# Design review: a minibinder against an Rrf2 family regulator

The target was an Rrf2 family transcriptional regulator from unclassified Chloroflexota.

Target sequence: MRISTKGEYGIRAMLDLAHHYGEGYIQSSDIAERHQIPENYLCQLLITLRKAGLIRSRRGPQGGHMLSRPPEQISMAAVVIALEGPVAPMSCAQEGIVHDCHLGEACAVREVWLQITEATEKILEETSFRSLLQREKEGLAIRN

Starting binder: GSEEEYDRQERALLDLMMRAERNKKADPERARKSAEYRALARALADFFPEDTELGRIARQLLAFYENGDDSFFDF

Structure prediction before any mutation:
Amino acid sequence: MRISTKGEYGIRAMLDLAHHYGEGYIQSSDIAERHQIPENYLCQLLITLRKAGLIRSRRGPQGGHMLSRPPEQISMAAVVIALEGPVAPMSCAQEGIVHDCHLGEACAVREVWLQITEATEKILEETSFRSLLQREKEGLAIRN
Amino acid sequence: GSEEEYDRQERALLDLMMRAERNKKADPERARKSAEYRALARALADFFPEDTELGRIARQLLAFYENGDDSFFDF
Repeated sequence: MRISTKGEYGIRAMLDLAHHYGEGYIQSSDIAERHQIPENYLCQLLITLRKAGLIRSRRGPQGGHMLSRPPEQISMAAVVIALEGPVAPMSCAQEGIVHDCHLGEACAVREVWLQITEATEKILEETSFRSLLQREKEGLAIRN
Repeated sequence: GSEEEYDRQERALLDLMMRAERNKKADPERARKSAEYRALARALADFFPEDTELGRIARQLLAFYENGDDSFFDF
């Protein structure tokens, strides 16, 4: 269960927009520079996030991007689903395919993988971008 | 595995994208060998399918290094 570079960069972009929520539109070039993301790639991610309804975008010199709603109303799960799509099942648990060569052991291992998947999805669903901002503030306070 | 190979190729493409953006900004001196970057862009374009985001980006970079096509920078 690992997040791709696409997901990682998209979460960084969303967190940057959460930091600036209420400050108006944020330009992609500023996000790209702050987070060391190629701007072409970032712009592709932002299109996906806009299509998913997670951000708003505006053209022009005063334009840019902003969260479509407050950070507490956007879960980490919503961003991961938008960028990664549905989580692929284990190879042995793909829909409509029965893994029958070693049913006993494969079934037990698949059950554990399913439990891990469900736990991961729950954590992502319960983690808002407000929660992520709070965790960052607590981390910075500890270091200081 | 194939996941590790995909990650390596993805990072190489992202690095090439960053380099192309930097070179366009700093440019006109093509101190780097364009043949080297063209070969890398071609390898990446061969690796990523044409109908994917990364495949389209790799082909835009290839066009930049082959022909001076600036479409990669029009985002």

Every structure and outcome described here was predicted by computation, and none came from a binding measurement.

## 1. Binder position 21

With tyrosine in place of Glu21, in helix 1, the binder ranked worse than the starting design, which remained the incumbent. The glutamate had rested against target Pro38 and Glu39 and hydrogen-bonded to the backbone of Glu39 and Asn40. Tyrosine kept only the Pro38 contact, and binder Phe72 also lost its backbone hydrogen bond to target Asn40. A carboxylate probably suited this site because the first turn of a helix exposes backbone NH groups.

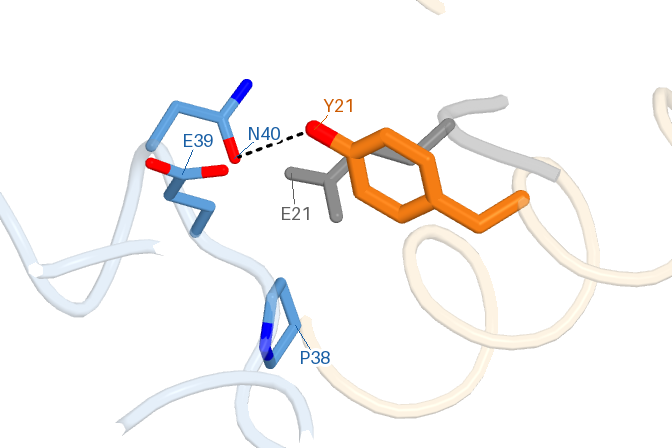
Tyrosine (orange) in place of binder Glu21 (gray), with target Pro38, Glu39 and Asn40 (blue). Only one of the repeated predictions is pictured each time, with dashes for its possible hydrogen bonds; only those that persist from model to model count as bonds in the text.

## 2. Binder position 37

Aspartate in place of Tyr37, in helix 3, ranked better, and this variant became the incumbent. Neither side chain made a lasting contact with the target, and binder Leu54 ceased to lie against target Tyr41. The contacts did not explain the gain.

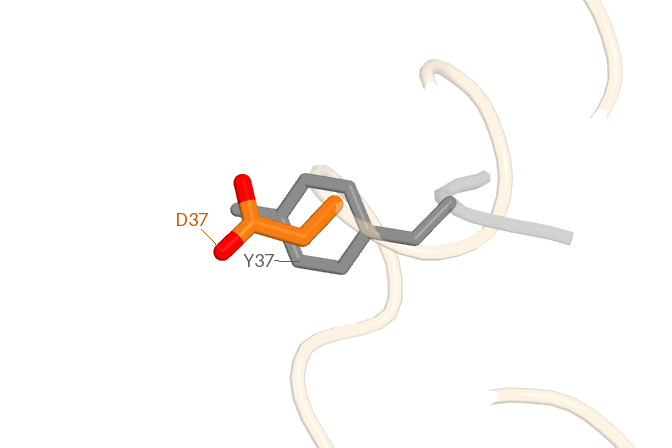
Aspartate in place of binder Tyr37, with no target residue near enough to draw.

## 3. Binder positions 10, 14, 21 and 72

A variant with arginine in place of both Glu10 and Glu21, valine in place of Leu14 and leucine in place of Phe72 ranked far worse. It could not be placed reliably on the target. In the incumbent, Glu10 had hydrogen-bonded to target Thr5, and Leu14 had nestled among target Thr5, Tyr9, Pro38 and Tyr41. Reversing the charge of two hydrogen-bond acceptors was a plausible cause, though no substitution was isolated.

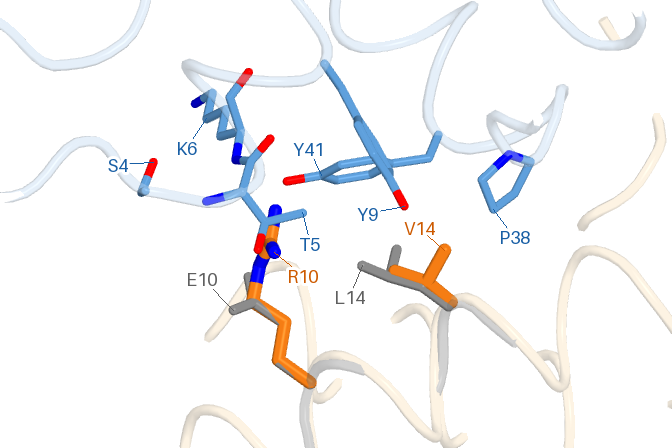
Valine in place of binder Leu14 and arginine in place of Glu10, overlaid on the earlier pose beside target Thr5, Tyr9, Pro38 and Tyr41.

## 4. Binder position 39

Arginine in place of Ala39 left the ranking about level and was not kept. Neither residue engaged the target steadily from this helix 3 position, which probably explained why the added bulk and charge mattered little.

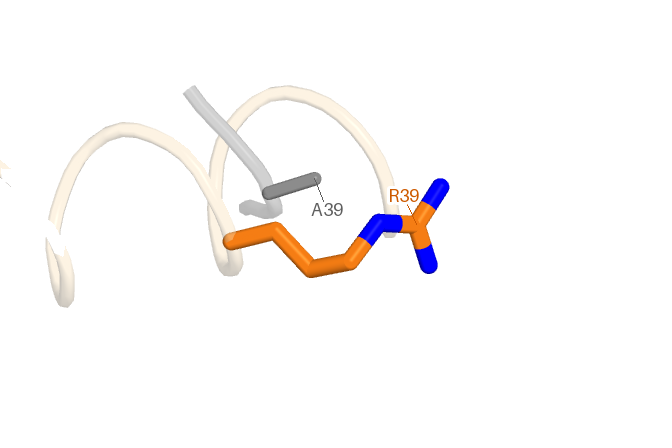
Arginine in place of binder Ala39, with no target residue within drawing range.

## 5. Binder position 53

Histidine in place of Glu53, in helix 4, ranked worse. The glutamate had lain against target Gln44, and histidine kept that contact while also reaching target Tyr41. Losing the negative charge may have mattered, but the contacts offered no clear reason.

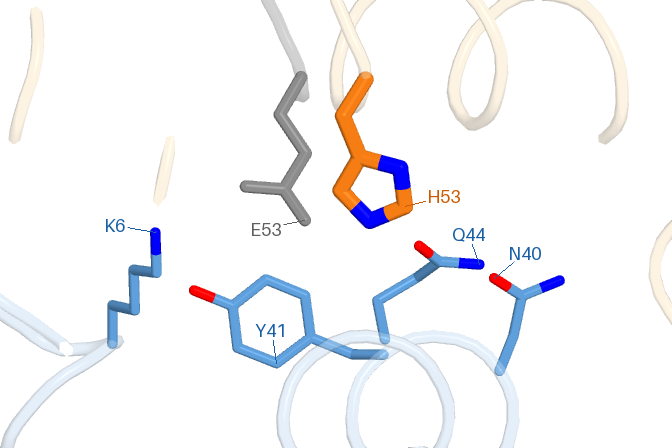
Histidine in place of binder Glu53, with target Lys6, Asn40, Tyr41 and Gln44.

## 6. Binder positions 18, 21, 53 and 75

The binder ranked far worse with glutamine in place of both Met18 and Glu21, glycine in place of Glu53 and tyrosine in place of Phe75. Previously, Met18 had covered target Gln36, Ile37 and Pro38, while Phe75, in the terminal loop, had met target Glu39, Asn40 and Cys43. The variant docked differently: neither glutamine held a contact, the glycine only grazed the target, and the tyrosine lay on target Pro38. The shift could not be traced to any one substitution.

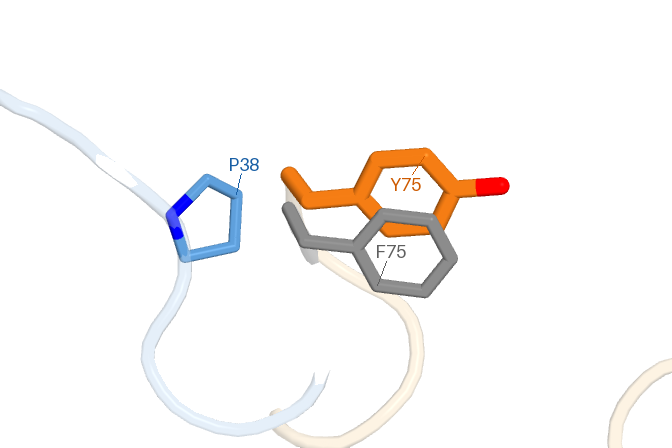
Tyrosine in place of binder Phe75 near target Pro38, with the old binder overlaid on the new pose.

## 7. Binder positions 3, 10, 21 and 75

Glutamine in place of Glu3, arginine in place of Glu10, and tyrosine in place of both Glu21 and Phe75 together ranked far worse. No dependable binding arrangement emerged. Helix 1 had given up three acidic side chains, including Glu3, which had formed a salt bridge with target Arg2. The tyrosine at position 21 had already hurt on its own and probably contributed.

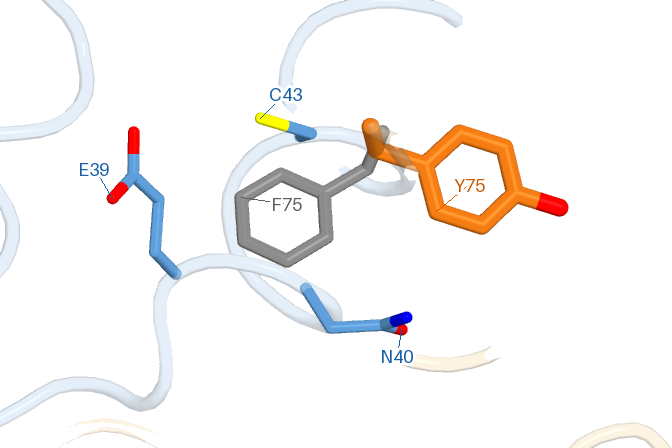
Tyrosine in place of binder Phe75, superimposed on the earlier pose with target Glu39, Asn40 and Cys43.

## 8. Binder positions 14, 21, 72 and 75

Combining threonine in place of both Leu14 and Glu21, histidine in place of Phe72 and valine in place of Phe75 gave a variant that ranked far worse. The binder repositioned, and its Val75 took over the target patch of Thr5, Tyr9, Pro38 and Tyr41 from position 14. The threonines and histidine only brushed the target. That the patch again drew an aliphatic side chain suggested a preference for a nonpolar partner.

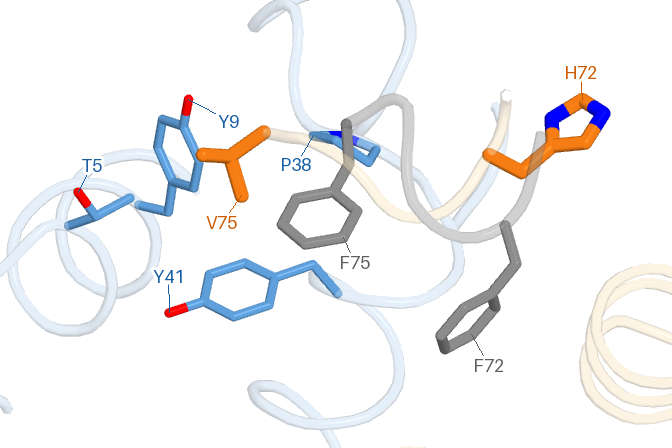
Valine in place of binder Phe75 and histidine in place of Phe72, with target Thr5, Tyr9, Pro38 and Tyr41 and the old binder overlaid on the new pose.

## 9. Binder positions 3, 14, 18 and 75

This variant carried isoleucine in place of Glu3, methionine in place of Leu14, aspartate in place of Met18 and tyrosine in place of Phe75, and it ranked far worse. Its position on the target was uncertain even though binder Glu21 remained. Removing a partner of target Arg2, or setting a charge beside nonpolar target Ile37 and Pro38, could have contributed.

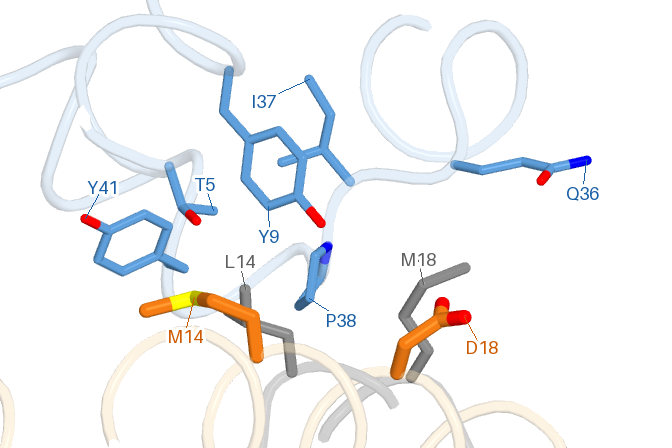
Methionine in place of binder Leu14 and aspartate in place of Met18, with target Thr5, Tyr9, Gln36, Ile37, Pro38 and Tyr41.

## 10. Binder position 21

Phenylalanine in place of Glu21 ranked far worse. This substitution alone left the binder without a convincing placement. A phenyl ring cannot reproduce the glutamate's hydrogen bonds to the backbone of target Glu39 and Asn40, which supported the inference that those bonds anchored the complex.

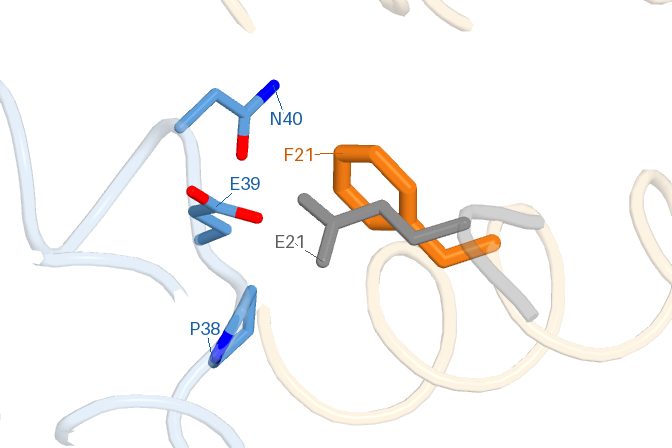
Phenylalanine in place of binder Glu21, with target Pro38, Glu39 and Asn40.

## 11. Binder position 14

With histidine in place of Leu14, in helix 1, the design ranked far worse. Histidine still touched target Thr5, Tyr9 and Tyr41 but missed Pro38. Binder Ile57 picked up target Tyr41, while binder Glu3 and Glu53 lost their respective contacts with target Arg2 and Gln44. The flat, polar ring probably fitted this largely nonpolar patch less well than leucine.

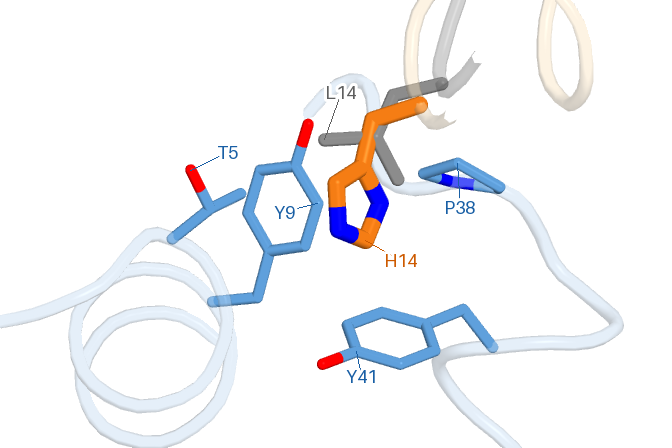
Histidine in place of binder Leu14, with target Thr5, Tyr9, Pro38 and Tyr41.

## 12. Binder positions 10, 21, 60 and 72

Glutamine in place of Glu10, serine in place of Glu21, leucine in place of Gln60 and threonine in place of Phe72 ranked far worse as a set. The modelled complex was too uncertain to interpret. Binder Gln60 had only skimmed target Asn40, whereas Phe72 had leaned on it and Glu21 had bonded to its backbone. Serine may have been too short to make that bond, but its share of the loss was unresolved.

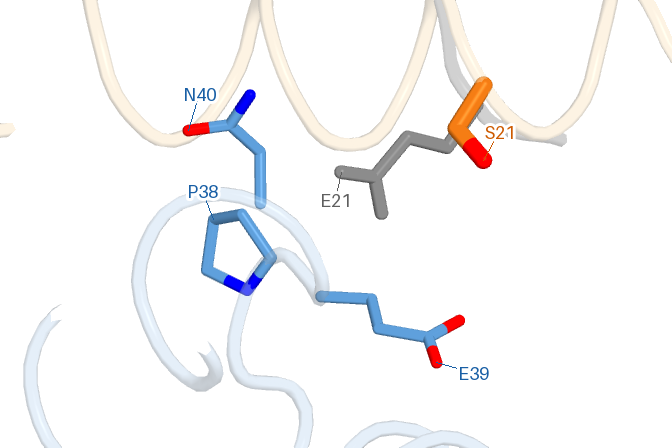
Serine in place of binder Glu21, overlaid on the earlier pose with target Pro38, Glu39 and Asn40.

## 13. Binder positions 18, 23, 30 and 72

A variant with phenylalanine in place of Met18, serine in place of Asn23, glutamine in place of Arg30 and tyrosine in place of Phe72 ranked better, and all four substitutions passed into the incumbent. Binder Phe18 covered target Gln36, Ile37 and Pro38 as methionine had, and binder Tyr72 preserved both the packing and the backbone hydrogen bond with target Asn40. Positions 23 and 30, in helices 1 and 2, had no persistent target contact before or after. A rigid ring at position 18 may have fitted the target loop more snugly, but the contacts singled out no cause.

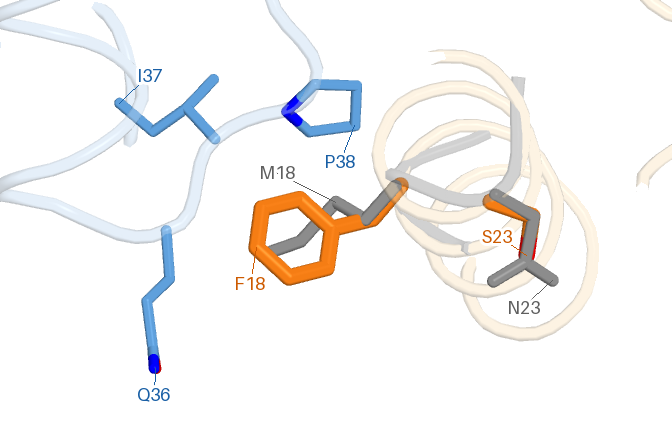
Phenylalanine in place of binder Met18 and serine in place of Asn23, with target Gln36, Ile37 and Pro38.

## 14. Binder position 75

Alanine in place of Phe75 ranked worse than the new incumbent. The ring had spanned target Glu39, Asn40 and Cys43, whereas the methyl group scarcely reached Asn40. Elsewhere, binder Leu14 gained contact with target Pro38 and binder Glu53 parted from target Gln44. The binder's tail seemed to need bulk to cover this helix surface.

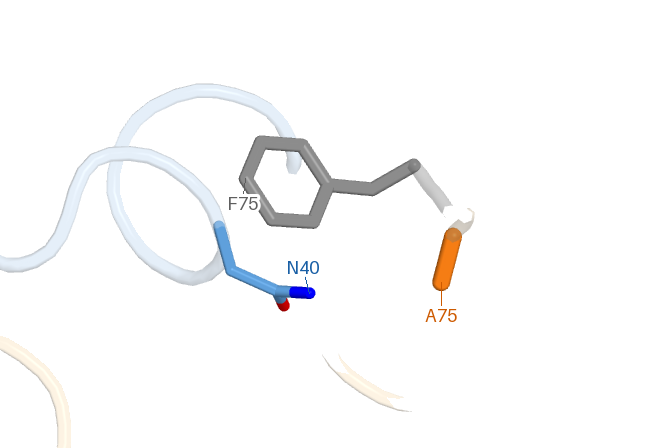
Alanine in place of binder Phe75 near target Asn40, with the old binder superimposed on the new pose.

## 15. Binder positions 21, 46, 57 and 72

With methionine in place of Glu21, arginine in place of Asp46, leucine in place of Ile57 and phenylalanine in place of Tyr72, the binder ranked far worse. It found no well-defined seat on the target. Binder Asp46 and Ile57 had made little or no target contact, and earlier incumbents had tolerated Phe72. Loss of the Glu21 carboxylate was therefore the likeliest cause, though it was not isolated here.

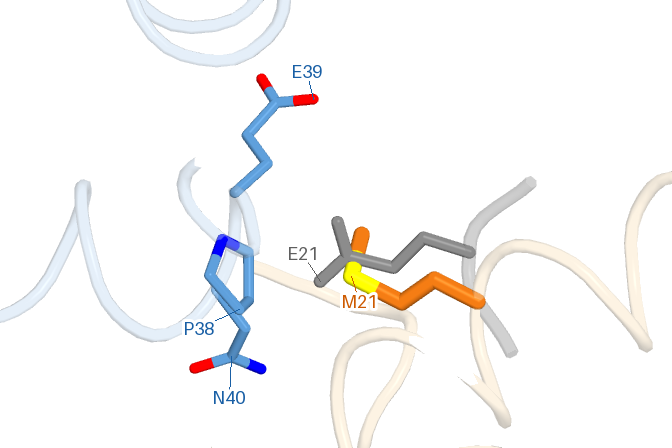
Methionine in place of binder Glu21, with target Pro38, Glu39 and Asn40.

## 16. Binder position 57

Phenylalanine in place of Ile57, in helix 4, ranked better and was carried forward. Isoleucine had made only glancing contact with target Gln44, but the ring settled against target Asn40 and Tyr41. Binder Glu10 gained packing and a hydrogen bond with target Thr5, and binder Leu14 gained target Pro38, although binder Glu53 lost target Gln44. The longer aromatic side chain probably filled space that isoleucine could not reach.

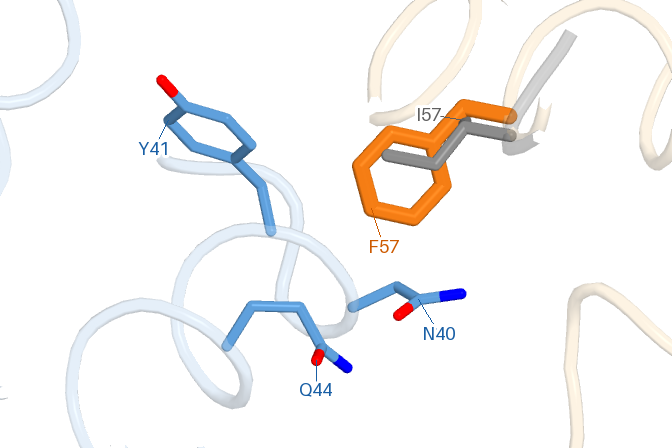
Phenylalanine in place of binder Ile57, with target Asn40, Tyr41 and Gln44.

## 17. Binder positions 7, 10, 14 and 18

Serine in place of Asp7, glutamine in place of Glu10, valine in place of Leu14 and tryptophan in place of Phe18 together ranked worse, so the incumbent stood. Position 7 lost its salt bridge with target Arg2, and position 10 still touched target Thr5 but no longer hydrogen-bonded to it. Valine and tryptophan met the same target residues as their predecessors. This pointed toward the lost polar interactions, although a poorer nonpolar fit could not be excluded.

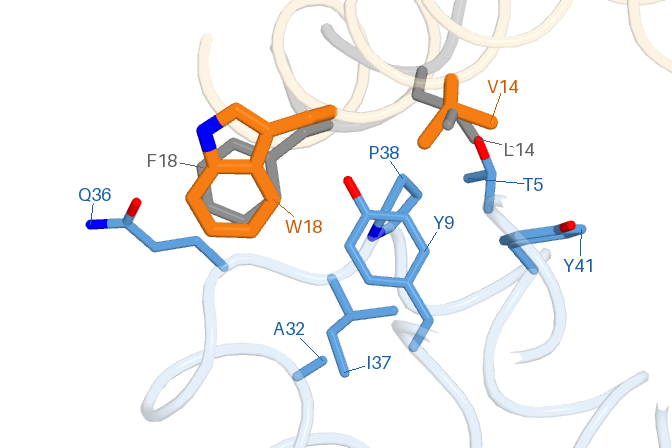
Valine in place of binder Leu14 and tryptophan in place of Phe18, with target Thr5, Tyr9, Ala32, Gln36, Ile37, Pro38 and Tyr41.

## The resulting design

Variant 16 was the best overall, ranking far better than the start with a confidently predicted interface. Its accumulated substitutions were Phe18, Ser23, Gln30, Asp37, Phe57 and Tyr72.

Final binder: GSEEEYDRQERALLDLMFRAERSKKADPEQARKSAEDRALARALADFFPEDTELGRFARQLLAFYENGDDSYFDF

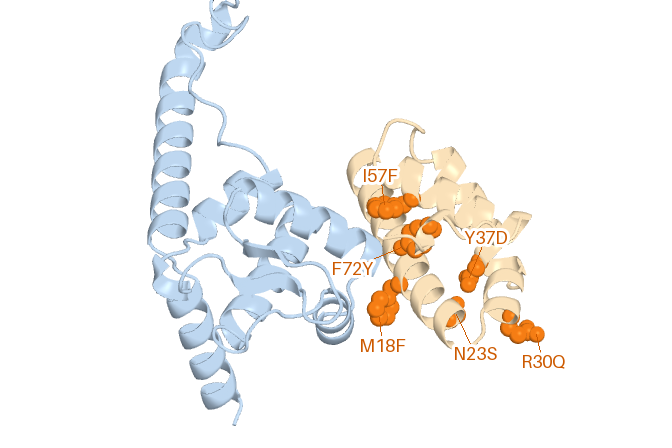
The whole final complex, with the target pale blue, the binder pale orange and side chains that differ from the start as orange spheres.

## What the predictions favored

Binder helix 1 carried much of the modelled interface. The clearest preferences were glutamate at position 21, accepting hydrogen bonds from the backbone of target Glu39 and Asn40, and leucine at 14, against target Thr5, Tyr9, Pro38 and Tyr41. Nonpolar binder Met17 and Phe18 completed the cover over target Pro38. Acidic residues at binder positions 3 and 7 paired with target Arg2, and another at 10 bonded to target Thr5, though these three were only ever changed in groups.

Beyond that helix, the predictions favored aromatic side chains around target Asn40: phenylalanine at binder position 57, which also reached target Tyr41, tyrosine or phenylalanine at 72, and phenylalanine at 75.

The main thing to avoid was replacing binder Glu21, since every variant lacking it ranked worse or far worse. The predictions also disfavored histidine at binder position 14 or 53 and trimming position 75 to alanine.